Side-chain changes in a minibinder against a Brevibacterium AraC domain protein

The target is an AraC effector-binding domain-containing protein from Brevibacterium.

Target sequence: MPSRPDVTEAAEQVTATVRVEGFPAAHLPVLFDGVFSRLFPALGQAGVQPVGAAFALYSRVPGETVDLEVGIPVDRVLDGELDLGEVEVPGSAEVLDGAEVPGSAEGASFALVARASALPGGRIATAAHLGGYDRLGEAWQTFMGALESQGHRVAMPFWEVYTTEPTPDMDPATLRTDLFTALEG

Starting minibinder: MSRPERIHNEFMEELERRLDRYKKEYKEAKEEGDEEEAERAWLMFVILFQIGAAFKGLYLLYIKEQKEKAQ

Here is the predicted structure of the unmutated complex.
């Protein structure tokens, strides 16, 4: 049950991100794990400090693969690049007659390089979602529907900010997630 | 099961496996008194938990975009 959308003009936020293209959506946890386990020590060595929540920012609607930036807002523009190695993902397998057939596609390797980037400024919409993450998909649908009924057209990118730090003991009803999307003119 | 549903299920399995691993690493570090490792493991758990949930919302945006392109 997200709040009513708020349409506003926002300032750009400086970030440090790893960008990948054509990454298999099913294996995104490999990417998130690879990036964030390596990014924080590298930023610390570069004298750059996180100042906000980690995020994934999508530059197109996800399909079987995604184009995205993963990273974190930082206190100053990262100078140069940080080499974080690479991650590998398994090849896909085909299912034939209900049995999995060893895949016809090879696994892939993705280089992880952190660079200065930004969360966009300009015209954006935002809404708050109160409740557990299991209802977050419904919140996005409601958010997008409300924007359409108000005559807005959503654009790329879109992202989430988690304003309540989760714990294993936490009542999911107390979680807050802020949803963001860029808007067209 | 549709292909988008298979992708989502595979994503959640990999995510849950990693969340469980970091939770175990956190507990082990706390038991050993290794506060630096405990803090690292907990941070990774929080990040993966938060970022992992985002994918569901974006799948629904995909459906919305497809409807708009069909006009």

Every structure and outcome described here is computed, and none comes from measurement.

Mutant 1 carries Ile51Phe, in the binder's second helix. With this mutation, engagement with the target will likely be preserved. Isoleucine rests against target Phe32 and Phe36; the larger ring keeps both and reaches target Ala54, Phe55, Ala56, Val70 and Tyr162. The pocket appears to have room, but contacts lost by binder Glu10 and Phe11 may offset the gain. The starting design remains the current lead, on which the next mutant is built.

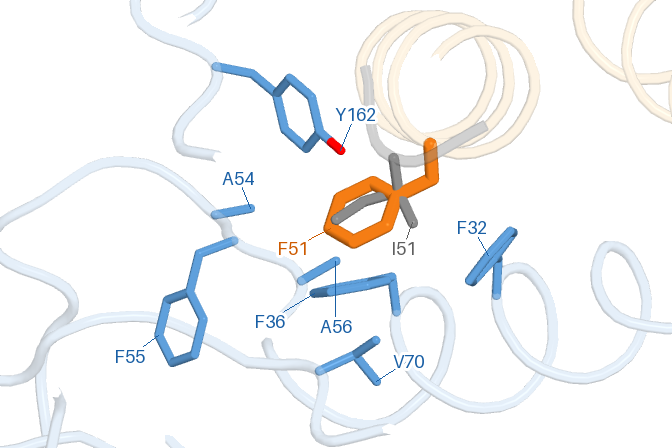
Ile51Phe among target Phe32, Phe36, Val70 and Tyr162, with the old side chain gray, the new one orange and target residues blue. Here and below, any dashes link polar atoms that lie close in one sampled model; a bond that most other predictions lack is treated as absent in the text.

Mutant 2 pairs Ala54Ser with Phe55Tyr, which together are expected to weaken the complex. Serine hydrogen-bonds to target Glu160, which alanine simply touched. Tyrosine keeps the ring's contacts with target Ala25, Leu28 and Pro62 and bonds to the Gly63 backbone. The new bonds may not repay the cost of stripping water from the hydroxyls. Neither mutation is kept.

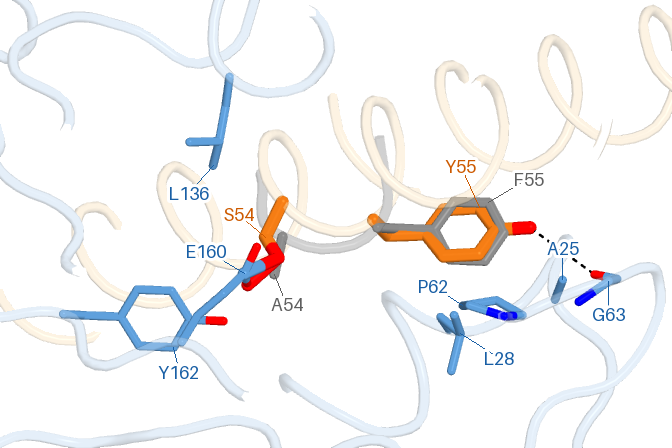
Ala54Ser and Phe55Tyr with target Leu28, Pro62, Gly63, Glu160 and Tyr162.

Following Leu15Ile and Phe49Met in mutant 3, the modelled complex is less stable. Binder position 15 meets target Pro29 either way. Phenylalanine at 49 spans target Tyr133 and Pro166, whereas methionine reaches only Tyr133. Losing a flat ring against proline is a plausible cause, though the mutations are not separated. Both are dropped.

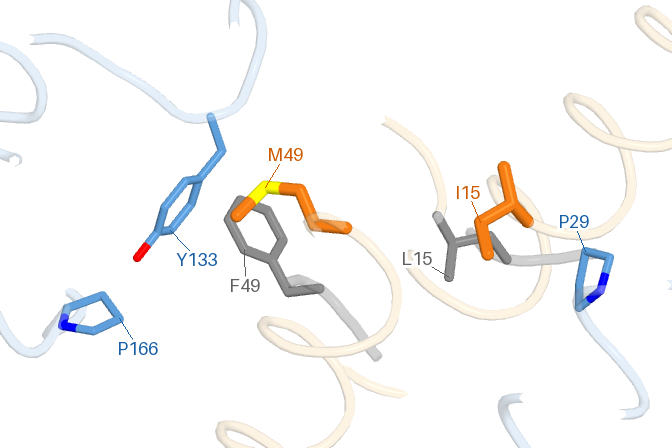
Leu15Ile and Phe49Met with target Pro29, Tyr133 and Pro166.

Mutant 4, Trp42Tyr, comes out in the prediction about level with the current lead. Tryptophan lies against Thr167 and Pro168 in a target loop. Tyrosine retains Pro168 and hydrogen-bonds to the backbone of target Pro166, perhaps compensating for its smaller ring. Trp42 stays.

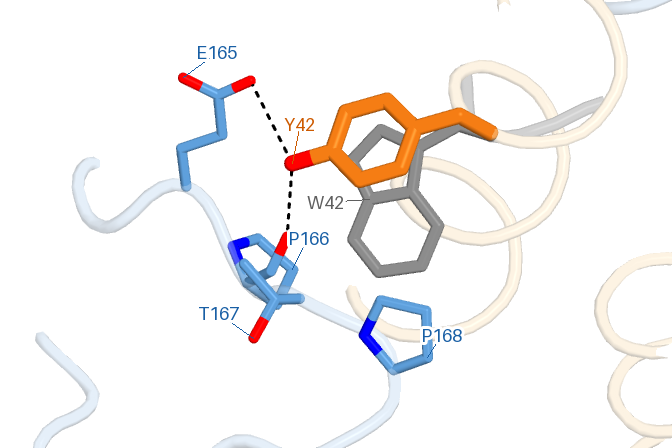
Trp42Tyr beside target Pro166, Thr167 and Pro168.

For mutant 5, Ile7Lys, the interface is likely worse than that of the current lead. From the first helix, isoleucine covers target Ala25, Ala26 and Glu64. Lysine keeps only Ala26 and forms no salt bridge with Glu64, while binder Glu10 loses its own contact with Ala26. This patch seems to prefer a branched hydrophobic group, and Ile7 is retained.

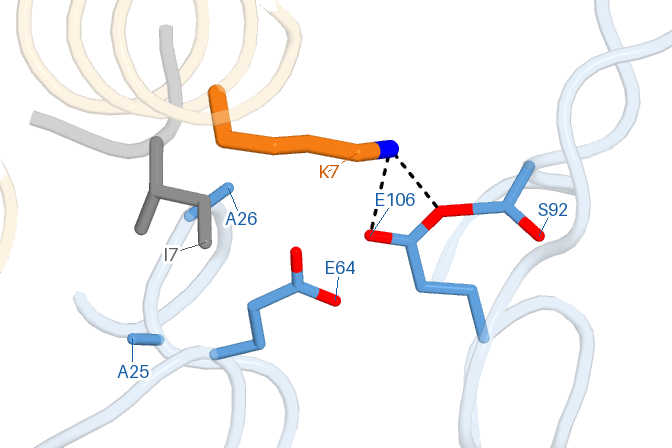
Ile7Lys near target Ala25, Ala26 and Glu64.

If the binder takes on Glu10Ile and Phe49Tyr, as in mutant 6, its engagement will likely be enhanced. Isoleucine keeps glutamate's contact with target Ala26 and adds Val101, placing a nonpolar group against nonpolar partners. Tyrosine preserves the ring on target Tyr133 and Pro166 and extends to Met170. Binder Gln50 also gains a hydrogen bond to the backbone of target Thr164. Either mutation could be responsible, and this mutant becomes the current lead.

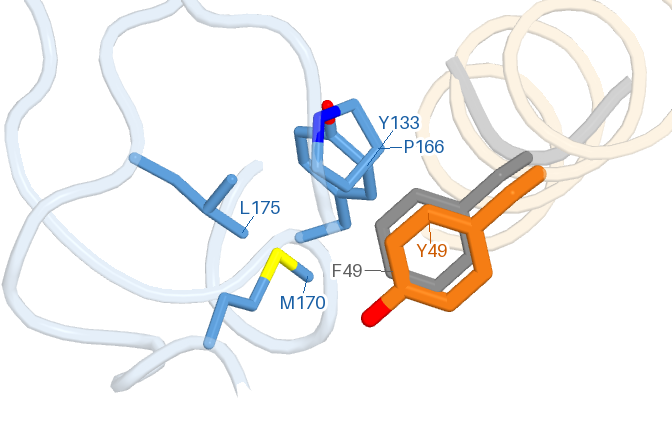
Phe49Tyr with target Tyr133, Pro166, Met170 and Leu175.

Mutant 7 combines Ile47His and Leu58Phe and is expected to loosen the complex. Histidine still meets target Phe36 and Phe40 but gives up target Ala54. At binder position 58, phenylalanine keeps target Trp140 and Phe158 while trading target Tyr58 for Pro62. A polar imidazole may sit poorly in the hydrophobic patch, or the bulkier Phe58 may fit less well. The pair is set aside.

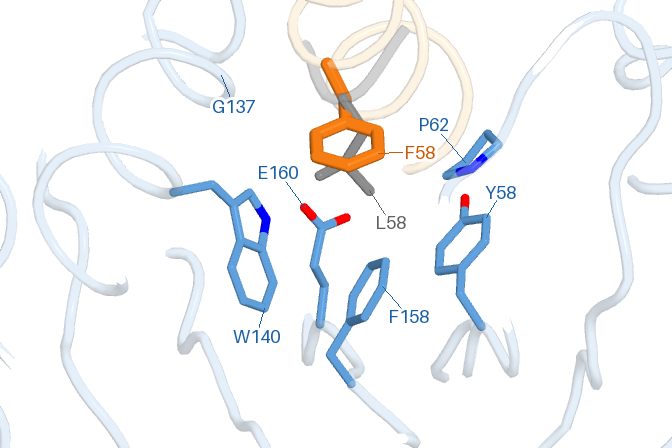
Leu58Phe among target Tyr58, Pro62, Trp140 and Phe158.

After Phe11Asn and Gln50Phe in mutant 8, the complex is predicted to be far less stable. Binder Phe11 lies across target Ala26, Leu28, Pro29 and Phe32; asparagine bonds to the Ala25 backbone but abandons Leu28 and Phe32. Phenylalanine at 50 stays on target Tyr162 and reaches Leu175, but loses Tyr133, Pro166 and the bond to Thr164. Losses on both helices may contribute, and neither mutation goes forward.

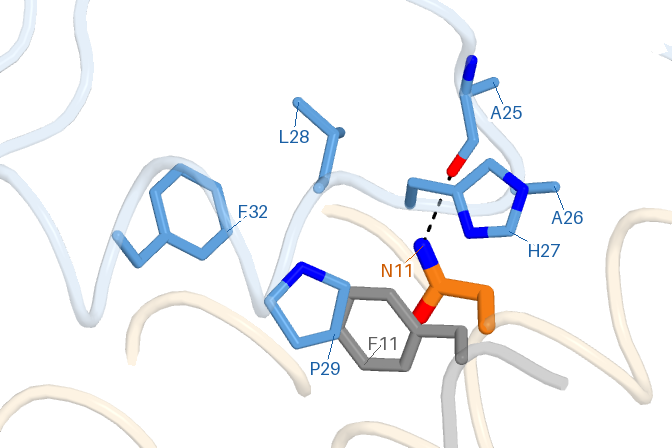
Phe11Asn with target Ala25, Ala26, Leu28, Pro29 and Phe32.

Mutant 9, Phe11Ile alone, is a large predicted regression from the current lead. Isoleucine touches target Ala25, Ala26 and Pro29 but, like asparagine, misses Leu28 and Phe32. The backbone bond to Ala26 disappears, as does the bond from binder Glu14 to target His27. Hydrophobicity alone seems insufficient without the reach of the ring, so Phe11 stays.

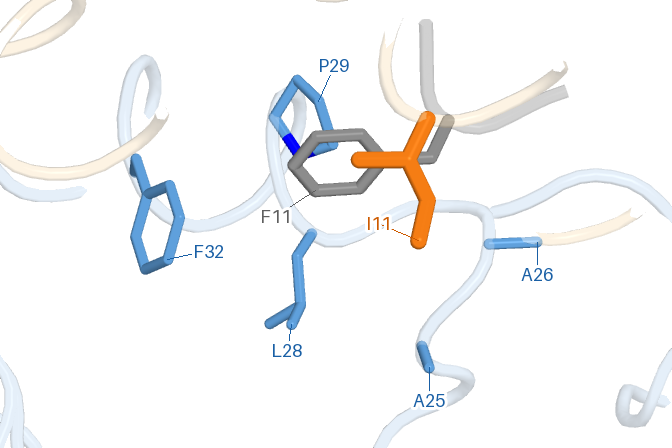
Phe11Ile with target Ala26, Leu28, Pro29 and Phe32.

With Gln50Phe and Tyr62Asp, mutant 10 likely has a poorer interface than the current lead. Phenylalanine gains target Leu175 but leaves Tyr133 and cannot reproduce glutamine's side-chain bond to Thr164. Its neighbor, binder Tyr49, slips off target Pro166. Aspartate at 62 exchanges target Gly63 for Val61, setting a charge beside a nonpolar residue. Either change could hurt, and both are discarded.

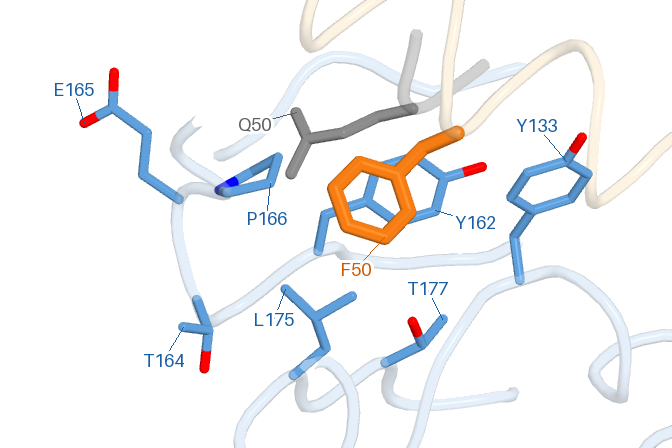
Gln50Phe among target Tyr133, Tyr162, Thr164, Pro166 and Leu175.

If the binder acquires Ala53Met, giving mutant 11, it will likely engage the target better. Both side chains touch target Tyr133, and no new partner appears, so the contacts do not readily explain the gain. The longer, flexible methionine may cover more of the aromatic ring. This mutant is now the current lead.

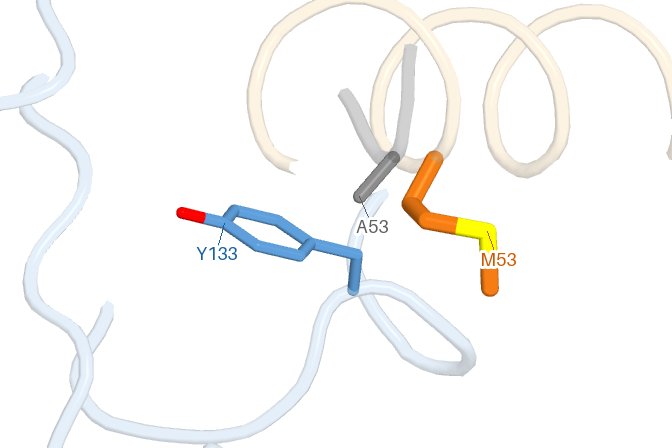
Ala53Met beside target Tyr133.

Mutant 12, Arg6Ala, is expected to leave the strength of the complex about unchanged. Arginine at this first-helix position has no consistent partner in the current lead, and alanine only grazes target Val95. Little appears to be lost or gained, and Arg6 remains.

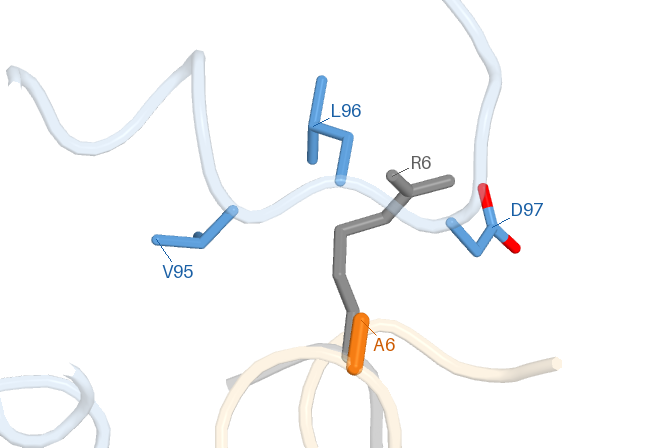
Arg6Ala near target Val95, Leu96 and Asp97.

Following Ile47Val and Gln50Phe in mutant 13, the computed complex is less stable. Valine retains isoleucine's partners, target Phe36, Phe40 and Ala54. Binder Gln50 here touches only target Tyr162, whereas phenylalanine adds Tyr133, Thr164, Pro166, Met170 and Leu175. The contacts do not account for the decline; the ring may crowd its site, or valine may pack less snugly. Neither is adopted.

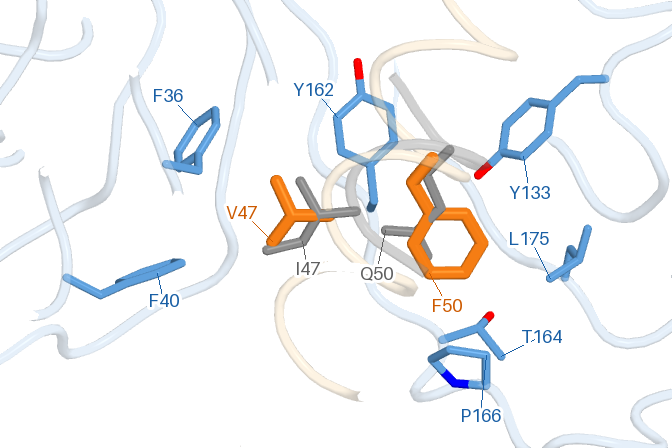
Ile47Val and Gln50Phe with target Phe36, Phe40, Tyr133 and Tyr162.

Mutant 14 brings Tyr59Leu and Leu60Lys, with no clear predicted change from the current lead. Tyrosine only skims target Ala25, Gly63 and Glu64, and its replacement skims Ala25. Binder Leu60 lacks a steady partner here, while lysine bonds to the backbone of target Asp134. Such a bond may be worth little where water competes for it. The current lead stands.

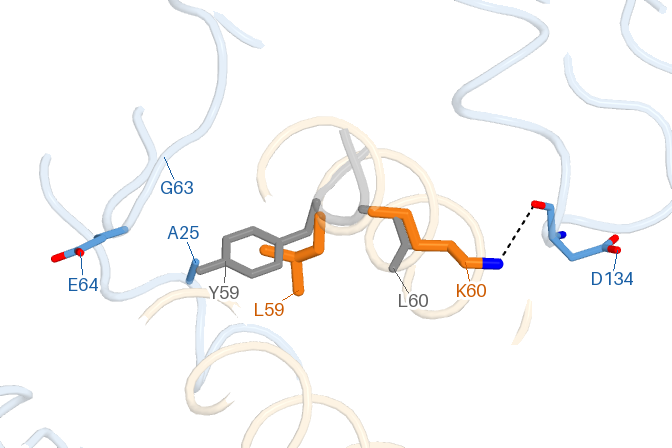
Tyr59Leu and Leu60Lys with target Ala25, Gly63, Glu64 and Asp134.

For mutant 15, with Gly57Gln and Tyr59Gln, the interface is likely better than that of the current lead. Glycine hardly reaches target Tyr133 and Gly137, but glutamine hydrogen-bonds to the Tyr133 backbone and lies against Tyr133, Asp134 and Leu136. Glutamine also generally suits a helix better than glycine. Binder position 59 still only brushes target Ala25, and binder Arg6 gains a salt bridge to target Glu94. The contacts point toward position 57, though no mutant isolates it. Both mutations join the current lead.

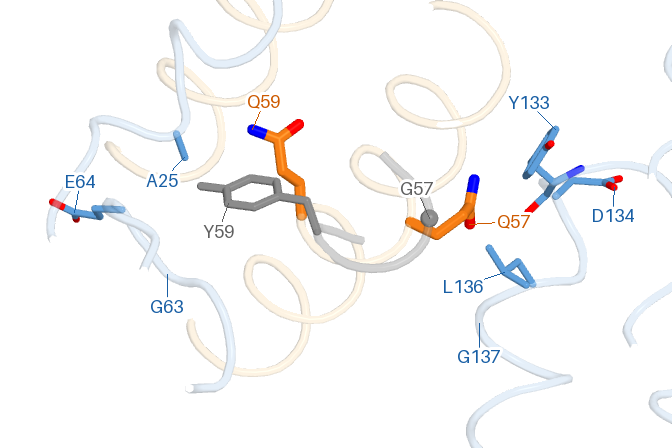
Gly57Gln and Tyr59Gln with target Ala25, Tyr133, Asp134 and Leu136.

Mutant 16 introduces Leu43Phe and Ala54Phe, which are expected to weaken the complex greatly. Binder position 43 keeps target Phe40 and adds Phe36. At binder position 54, alanine sits against target Tyr133 and Tyr162, while phenylalanine meets Tyr58, Leu136, Trp140 and Glu160 instead. Binder Ile47 loses target Phe40, binder Phe55 loses target Ala25, and the Arg6 salt bridge breaks. These scattered losses suggest that the added bulk shifts the binder. Both mutations are left behind.

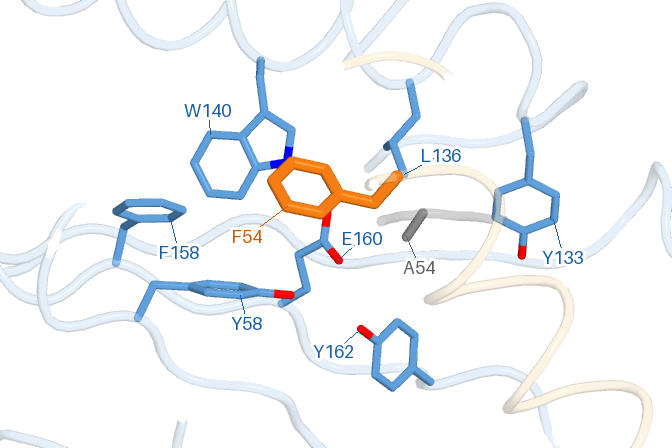
Ala54Phe among target Tyr58, Tyr133, Trp140, Glu160 and Tyr162.

After Arg3Lys and Ile51Met in mutant 17, the modelled complex is about equally stable. Lysine preserves arginine's salt bridge to target Glu64 and adds a bond to the Glu100 backbone. Methionine keeps target Phe32 and Tyr162, exchanging Ala56 and Val70 for target Phe36, Ala54 and Phe55. Conserving charge at one site and hydrophobicity at the other seems sufficient. The current lead is unchanged.

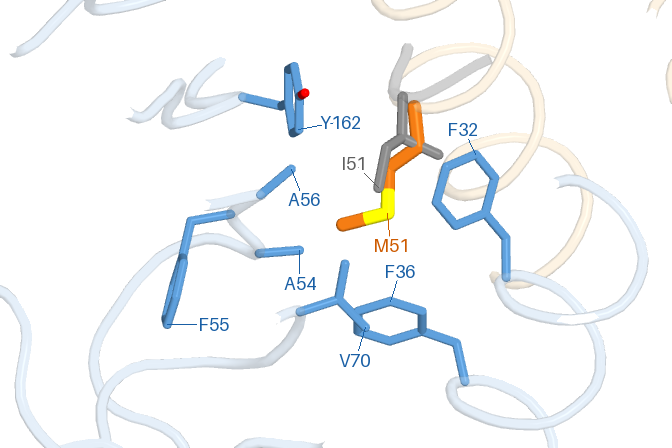
Ile51Met among target Phe32, Phe36, Val70 and Tyr162.

Mutant 18, Gln50Asn with Ala54Met, is predicted to fall far behind the current lead. Asparagine stays on target Tyr162 and replaces packing against Tyr133 with a hydrogen bond. Methionine leaves both tyrosines for target Tyr58 and Glu160, and binder Ile51 shifts away from target Ala56 and Tyr162. As in mutant 16, bulk at binder position 54 is a plausible cause, but the accompanying mutation may share the blame. Neither is kept.

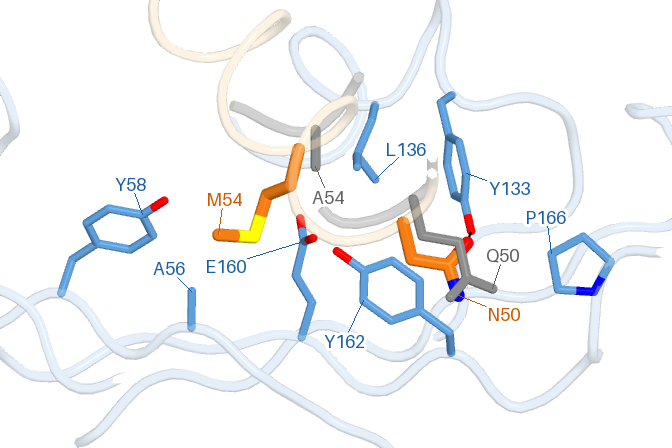
Gln50Asn and Ala54Met with target Tyr58, Tyr133, Glu160 and Tyr162.

The best design overall is mutant 15, which carries Glu10Ile, Phe49Tyr, Ala53Met, Gly57Gln and Tyr59Gln. It is predicted to engage the target far better than the starting design, and its interface is modelled with confidence.

Final sequence: MSRPERIHNIFMEELERRLDRYKKEYKEAKEEGDEEEAERAWLMFVILYQIGMAFKQLQLLYIKEQKEKAQ

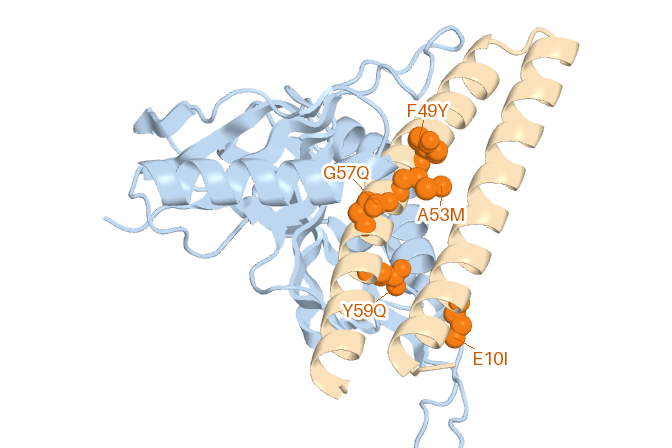
The final complex, with the target pale blue, the binder pale orange and side chains that differ from the start as orange spheres.

On the binder's first helix, the predictions favor hydrophobic side chains against the target stretch from Ala25 to Pro29. The Phe11 ring is the clearest requirement, supported by Ile7 and perhaps Ile10. Polar contacts flank them: binder Arg3 pairs with target Glu64, binder Glu14 bonds to target His27, and binder Arg18, Arg21 and Tyr22 gather around target Asp33, although no mutant tests their removal.

On the second helix, the predictions favor nonpolar residues at 47 and 51 facing target Phe32, Phe36 and Phe40, with some freedom of shape at 51. Around target Tyr133 they favor an aromatic ring at 49, methionine at 53, alanine at 54 and glutamines at 50 and 57. Binder Phe55 and Leu58 cover target Tyr58 and Pro62, while binder positions 6, 42, 59 and 60 tolerate the substitutions tried.

The predictions argue most directly against asparagine or isoleucine at 11 and lysine at 7. With less certainty, because these mutations come only in pairs, they also disfavor enlarging binder Ala54, placing phenylalanine at 50 and replacing Ile47 with histidine or valine. Extra contacts alone do not ensure a better predicted complex; each side chain also appears to need the size and polarity that its site can accommodate.